Side-chain swaps in a nanobody against a bacterial peptidase C39 domain-containing protein

The nanobody in this study covered a surface of its target, a bacterial peptidase C39 domain-containing protein, formed mainly by a loop rich in aromatic and aliphatic residues and a nearby helix bearing charged and polar ones. All structures and effects described here came from calculation, and none was measured in an experiment.

Target sequence: MLAGVPFHPQEDHQCGPASLATVLNYLGDPVTPEDIAGAIFRPGLRGTVSLDLALYPRGRGFSTRFFRGSPADVAAAVDAGTPLLVMIDYGFSGVHLFHYMVVTGYDGEGVRVNSGRQREQRISWARFLSDWSGADNWALLVERKPGRTPSQEKGQTPGQKQDQGSR

Starting nanobody sequence: EVQLVESGGRLVRTGGSLRLSCAASGSISGIATYGWFRQAPGKEREVVALIARFTGLSWHADFVKGRFTISRDNAKNTVYLQMNSLKPEDTAVYYCAARDRDTGRIYWGQGTQVTVSS

Computed backbone of the complex, before any changes:
Amino acid sequence: MLAGVPFHPQEDHQCGPASLATVLNYLGDPVTPEDIAGAIFRPGLRGTVSLDLALYPRGRGFSTRFFRGSPADVAAAVDAGTPLLVMIDYGFSGVHLFHYMVVTGYDGEGVRVNSGRQREQRISWARFLSDWSGADNWALLVERKPGRTPSQEKGQTPGQKQDQGSR
Amino acid sequence: EVQLVESGGRLVRTGGSLRLSCAASGSISGIATYGWFRQAPGKEREVVALIARFTGLSWHADFVKGRFTISRDNAKNTVYLQMNSLKPEDTAVYYCAARDRDTGRIYWGQGTQVTVSS
């Protein structure tokens, strides 16, 4: 369980930017969901695309890696002190309804997430993995680059170590 | 069990508007997504719109985009379909659907007839 993860209640069209802001704020960048949306929101899609979310932090002094995740990857991120941004699929009947959320904790029974207007919602592993599989287990890991000065910083975040950066 | 009851279907003229409602009841705690589907005579049932119960994120089929809007009111456990600029080809039985996130089961209402006249 990560402590001190911010909560940005998600409004229509903002689940991606709100999720990314949560991760960046935890890492010491006070960027707002509105700033992120202004940079990458696509009105024609009424949302954001996953690649834009993966690339945006690179311009702010972070490295990013997106990948097809697993329960071990959730555990590795949380145990390493960083929240994991994921995309799930609420769709059915051949239609996708992609939604972004932030994994803030896990245990033997499931994950805890900031999702929409729900903070630290508990979701069983079975339900999480089912919804995650509809989005090809898409996950985004964000880390501060070694030796880079943060854009705006008010102190060390609990999840950011003074090591040599991501590996 | 989940019960879905549609209402609001009727005869309207081309260019008219209509609002469909679907009241959900029963064991709805597991429902993650509502949908509206339609089936015209001699055609297969097709998805019109979906909405995520918890986030309000929605999707609309291209053939209704800009004319129809799905919405929900979680306090009333009700999903809506606002239908504007109706065309004769929108004539169909409209079905409310709900998908249970825990079982994957899809529940269906009995349908409500929408008829759009010239």
């Amino acid at each position: 369980m990560l402590a001190g993860v911010p909560f940005h209640p998600q409004e229509d069209h903002q689940c991606g930017p709100a999720s990314l802001a949560t991760v960046l704020n935890y890492l010491g960048d006070p960027v707002t969901p509105e700033d992120i949306a202004g940079a990458i929101f696509r009105p024609g899609l009424r949302g954001t695309v996953s690649l834009d979310l993966a690339l945006y932090p690179r311009g702010r002094g972070f490295s990013t890696r997106f990948f097809r995740g697993s329960p071990a990857d959730v555990a590795a991120a949380v145990d390493a002190g960083t929240p994991l941004l994921v995309m799930i699929d609420y769709g059915f009947s051949g239609v996708h309804l992609f939604h972004y959320m932030v994994v803030t904790g896990y245990d033997g029974e499931g994950v805890r997430v900031n999702s929409g207007r729900q903070r630290e919602q508990r979701i069983s592993w079975a339900r999480f993995l089912s919804d995650w599989s509809g989005a090809d287990n898409w996950a985004l890991l964000v880390e501060r680059k070694p030796g880079r000065t943060p854009s705006q910083e008010k102190g060390q975040t609990p999840g950011q170590k003074q090591d040599q950066g991501s590996r | 069990e989940v019960q879905l009851v549609e209402s609001g279907g009727r005869l309207v003229r081309t260019g008219g508007s209509l609002r469909l409602s679907c009241a959900a009841s029963g064991s709805i705690s597991g429902i993650a997504t509502y949908g509206w589907f339609r089936q015209a005579p001699g055609k297969e049932r097709e998805v019109v719109a979906l909405i995520a119960r918890f986030t309000g994120l929605s999707w609309h089929a291209d053939f209704v985009k800009g004319r129809f809007t799905i919405s929900r009111d979680n306090a009333k456990n009700t999903v809506y379909l606002q239908m504007n600029s109706l065309k004769p080809e929108d004539t169909a039985v409209y079905y409310c659907a709900a998908r249970d996130r825990d079982t994957g089961r899809i529940y269906w209402g009995q349908g409500t007839q929408v008829t759009v006249s010239s």

Residues are numbered sequentially along each chain, not by an antibody scheme. In the starting model, the target's F92 lay among the nanobody's T33, F37, L50, R99 and I106. CDR2 covered the target's Y90, V95, L97 and H99, while CDR3 reached R127 on the helix. Each variant was compared with the reference, meaning the best design up to that point, and every swap was in the nanobody.

The first variant, D102E in CDR3, left predicted affinity about the same. Aspartate had only grazed the target's R127, whereas the longer glutamate lay against it and formed a salt bridge. The added ion pair brought no clear benefit, and the starting design remained the reference.

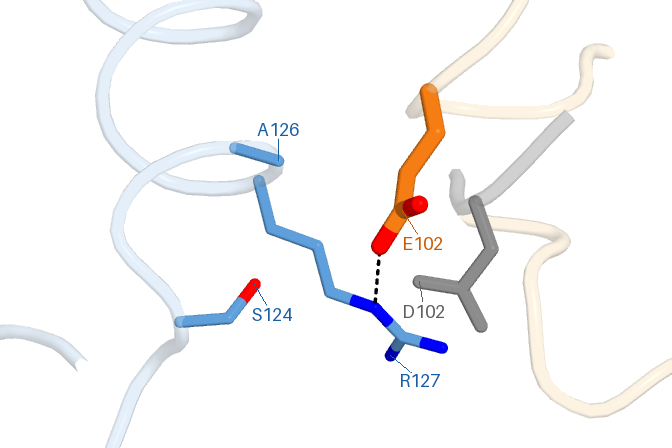
D102E beside the target's S124, A126 and R127, with the old side chain in gray, the new one in orange and target residues in blue. Each close-up shows one of several predicted models, with close polar atoms joined by dashes; some don't hold up in repeat predictions, and the text doesn't count them.

G56D, in CDR2, was predicted to bind better. Glycine had made no lasting contact, and aspartate came just within reach of the target's Q10 and H13. A carboxylate is compatible with such polar neighbors, but contacts this light did not explain the gain. The variant became the reference.

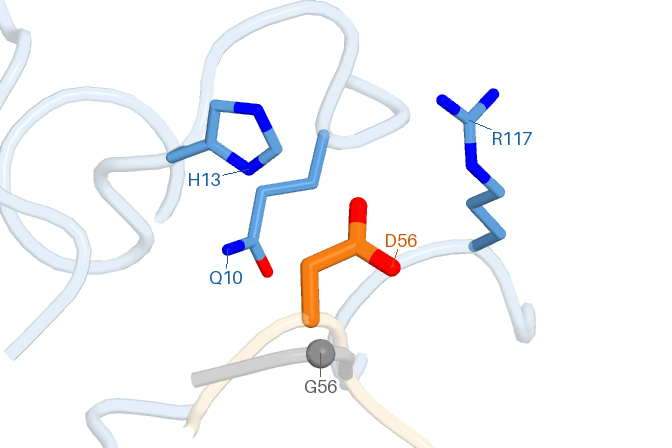
G56D with the target's Q10, H13 and R117.

D102E was then tried on the new reference, with no appreciable change in predicted binding. In this model aspartate already formed a salt bridge with the target's R127. Glutamate instead rested against that arginine and hydrogen-bonded to the target's S124. Either acid seemed adequate here, and D102 stayed.

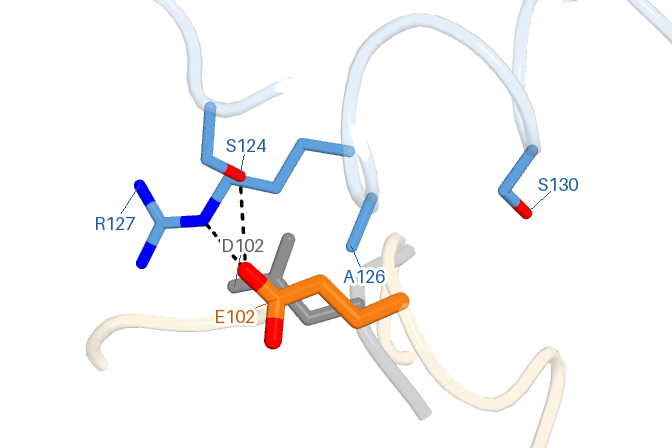
D102E with the target's S124, A126, R127 and S130.

The neighboring swap, R101S, gave a predicted gain. Arginine had lain against the target's R127 and D131, forming a salt bridge with D131 and a hydrogen bond to the backbone of D89. Serine still touched R127, hydrogen-bonded to D131 and used its backbone to bond to the target's S130. A small, neutral residue may have let CDR3 settle against the helix without bringing another positive charge near R127. S101 was carried forward with D56.

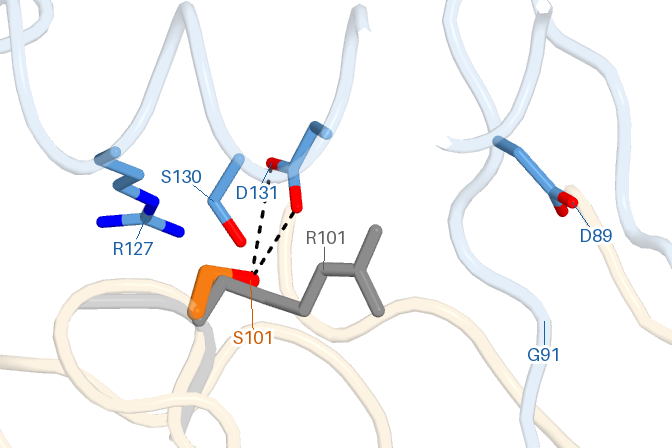
R101S among the target's D89, R127, S130 and D131.

At the same position, S101Y was strongly disfavored by the calculation. Tyrosine kept the backbone bond to the target's S130 and spread over Y90, R127 and D131, but the hydrogen bond to D131 disappeared. The nanobody's A32 also lost contact with the target's Y90, which suggested that the ring crowded its surroundings. Serine was retained.

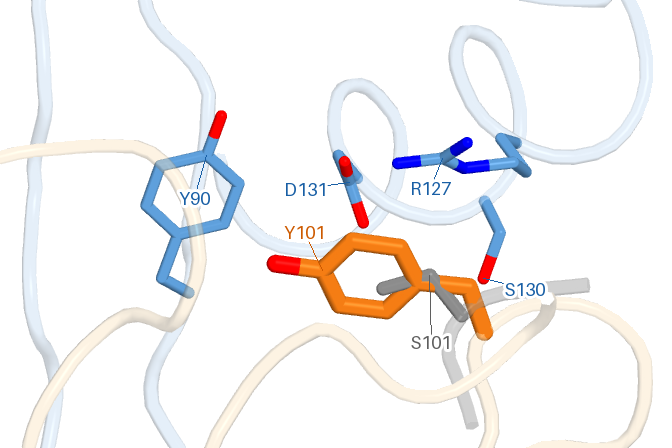
S101Y with the target's Y90, R127, S130 and D131.

W59V, in CDR2, made little difference to predicted affinity. Tryptophan had leaned on the target's V95, and valine leaned on L97 instead. One hydrophobic contact apparently stood in for another, so the large indole ring did not seem essential. The reference kept W59.

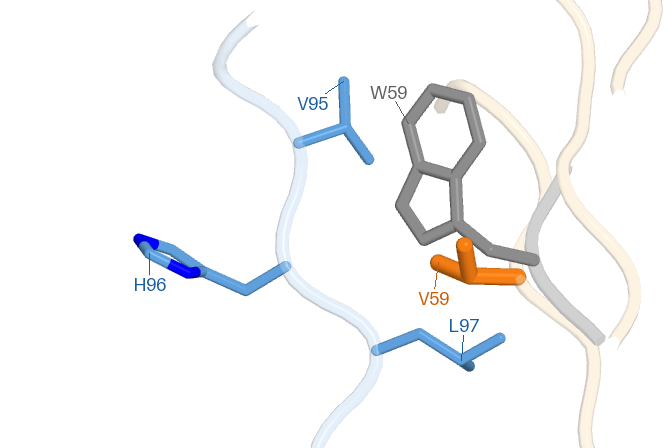
W59V beside the target's V95, H96 and L97.

The CDR1 pair A32Y+T33V was predicted to bind much worse. Y32 preserved alanine's contact with the target's Y90 and added hydrogen bonds to Q121 and R127. V33 still touched the target's F92 but lost threonine's packing against Y90 and, lacking a hydroxyl, its hydrogen bond to the Y90 backbone. Farther away, the nanobody's V47 and A97 parted from the target's V95 and F92, respectively, and its S101 lost the backbone bond to S130. The new bonds seemed to come at the expense of the wider fit, although neither swap could be blamed alone. Both were dropped.

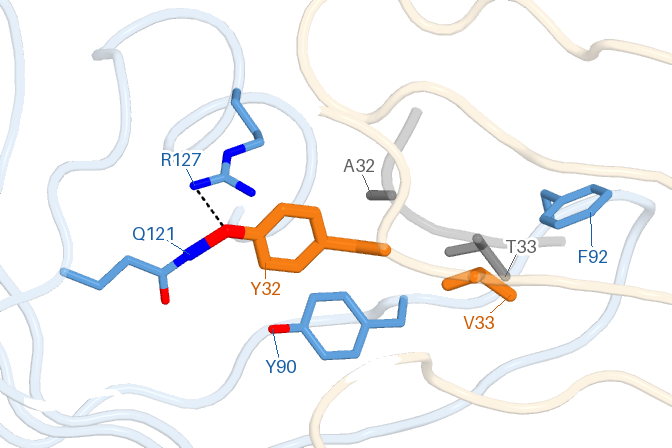
A32Y+T33V with the target's Y90, F92, Q121 and R127.

L57Y+I106T produced a large predicted loss. In CDR2, leucine had sat against the target's L97 and H99, while tyrosine kept L97 and exchanged H99 for C15 and F98. In CDR3, threonine touched the target's F92 as isoleucine had, but it is smaller and more polar. A poorer fit at 57, thinner hydrophobic cover from 106, or both could have been responsible. The reference was unchanged.

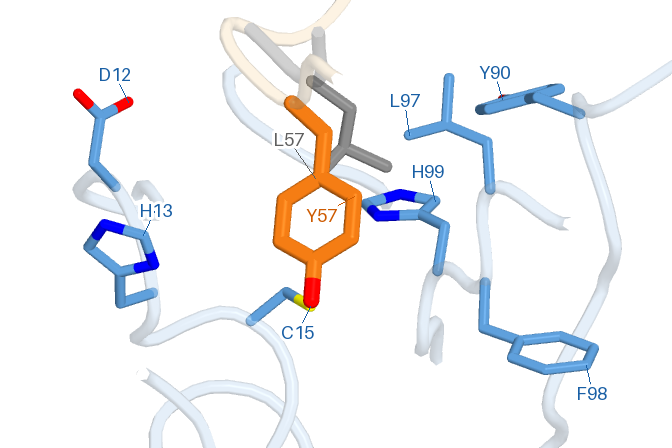
L57Y with the target's C15, L97, F98 and H99 among its neighbors.

With R99K in CDR3, predicted binding stayed about level. Arginine had flanked the target's F92, hydrogen-bonded to S130 and formed a salt bridge with D131. Lysine kept only the F92 contact, which suggested that the long aliphatic stem shared by both residues mattered more than the bonds at the tip. R99 remained in place.

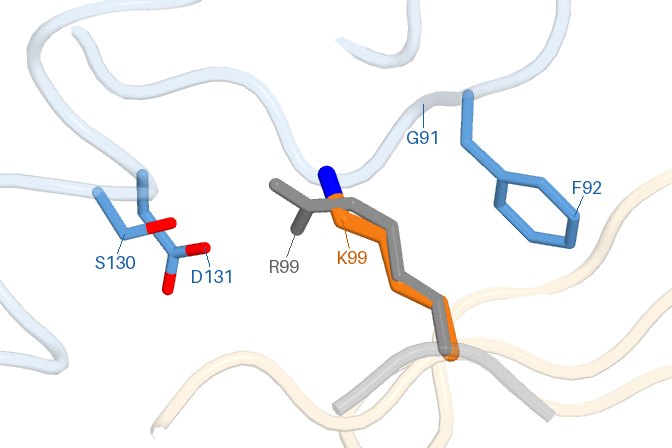
R99K with the target's G91, F92, S130 and D131.

Predicted affinity was much lower for T55N+S101M. In CDR2, threonine had nestled against the target's Y90 and H99, and asparagine replaced that packing with a hydrogen bond to H99. Methionine at 101 touched the target's Y90 and D131 and kept the backbone bond to S130, but gave up serine's contact with R127 and hydrogen bond to D131. A new bond from the nanobody's R99 to the backbone of the target's G91 did not compensate. The pair alone could not show how the loss was divided, and neither swap was kept.

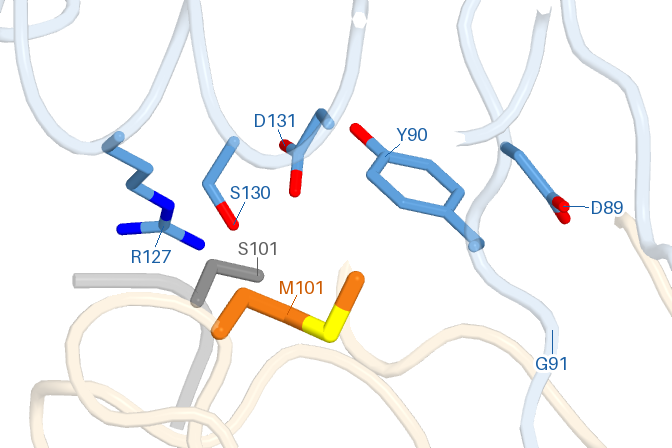
S101M with the target's Y90, G91, R127, S130 and D131.

S101M by itself was predicted to bind worse. Methionine lay against the target's Y90, R127 and D131 but made neither of serine's hydrogen bonds. Arginine, tyrosine and methionine had now all ranked below serine, consistent with a site suited to a small polar residue. The loss was milder than that of the pair, implying that T55N had added a cost in that setting. S101 stayed.

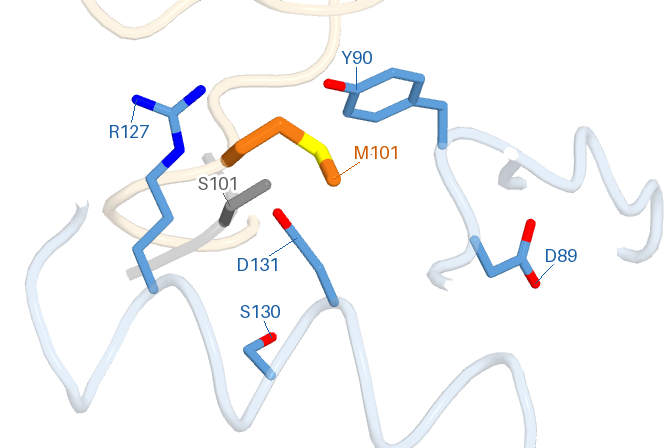
S101M near the target's D89, Y90, R127, S130 and D131.

The calculation strongly disfavored T33H in CDR1. Threonine had fitted against the target's Y90 and F92 while hydrogen-bonding to the Y90 backbone. The histidine variant could not be placed reliably on the target, so its contacts were unknown. An imidazole ring may simply have been too large for the space, and T33 was retained.

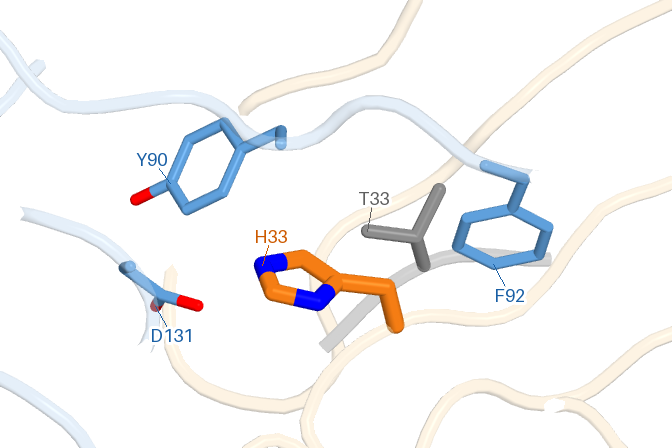
T33H with the target's Y90, F92 and D131.

L50M+T55V, both in CDR2, was favored by the calculation. Methionine kept leucine's contacts with the target's G91, F92 and V95 and also reached L97. Valine touched the target's Y90 and H99 just as threonine had, with a methyl group in place of the hydroxyl. Longer reach along the hydrophobic loop and a less polar surface against the rings were both plausible benefits, but the swaps were not tested separately. Both entered the reference.

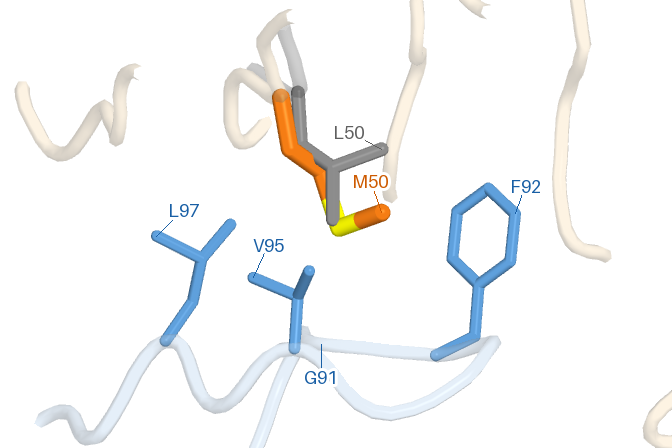
L50M against the target's G91, F92, V95 and L97.

D56G, which restored the starting glycine, was about neutral in the calculation. In the reference, D56 by now formed a backbone hydrogen bond to the target's H13 and a salt bridge with R117. Glycine held neither, and the nanobody's T33 also lost its packing against the target's Y90. The contacts did not explain why this cost so little, and the earlier advantage of aspartate may have depended on the surrounding sequence. The reference kept D56.

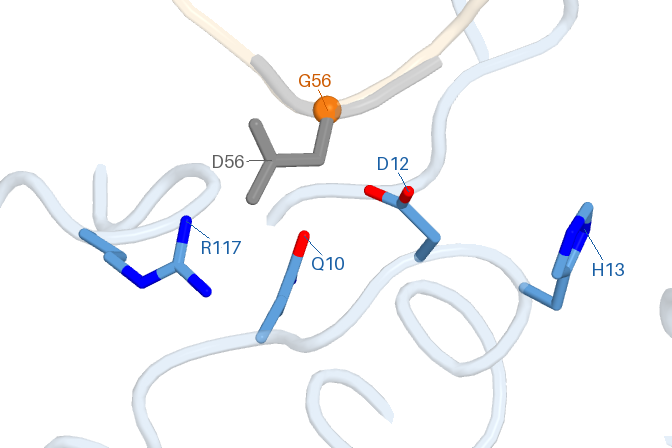
D56G with the target's Q10, D12, H13 and R117.

G30D+V55S lowered predicted affinity. In CDR1, glycine had brushed the target's R127, and aspartate found no stable partner. Serine at 55 only skimmed the target's Y90 and H99, where valine had packed. The target's R127 also lost its backbone hydrogen bond from the nanobody's S29 and its salt bridge with D102, while the nanobody's D56 came up against the like-charged D12 of the target. Reduced packing and less favorable electrostatics may both have contributed, but the share of each swap was unresolved. Neither was adopted.

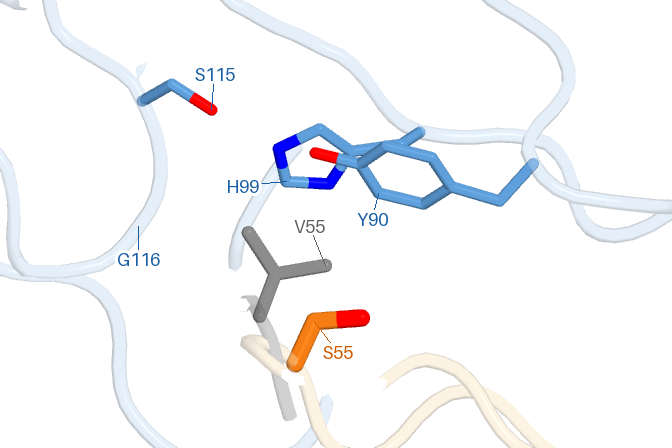
V55S with the target's Y90, H99, S115 and G116.

The best design overall carried L50M+T55V+G56D+R101S. It was predicted to bind far better than the starting nanobody, and its interface was modelled with confidence.

Final nanobody sequence: EVQLVESGGRLVRTGGSLRLSCAASGSISGIATYGWFRQAPGKEREVVAMIARFVDLSWHADFVKGRFTISRDNAKNTVYLQMNSLKPEDTAVYYCAARDSDTGRIYWGQGTQVTVSS

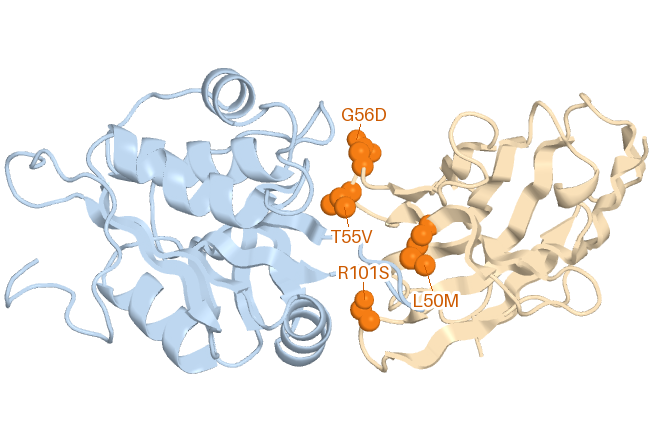
The whole final complex, with the target in pale blue, the nanobody in pale orange and the side chains that differ from the start as orange spheres.

Taken together, the predictions favored a binder that enclosed the target's loop from Y90 to L97 in closely fitting, largely nonpolar side chains. The nanobody's T33, F37, M50, A97, R99 and I106 surrounded the target's F92, while its V47, M50, L57 and W59 covered V95 and L97. Against the target's Y90, the favored design used compact residues at 32, 33, 52 and 55, with threonine at 33 bonding to the backbone. Methionine at 50 and valine at 55 were favored as a pair. At the helix bearing the target's R127, S130 and D131, the preference was for a small hydrogen-bonding residue at nanobody position 101.

The calculation tolerated either acid at 102, lysine at 99 and valine at 59, and aspartate at 56 helped in one background but was dispensable in another. It argued against bulky residues at 101 and histidine at 33. On the less direct evidence of paired swaps, it also discouraged tyrosine at 32 or 57, valine at 33, aspartate at 30 and more polar residues at 55 or 106. An extra hydrogen bond or salt bridge was not, by itself, a dependable sign of higher predicted affinity.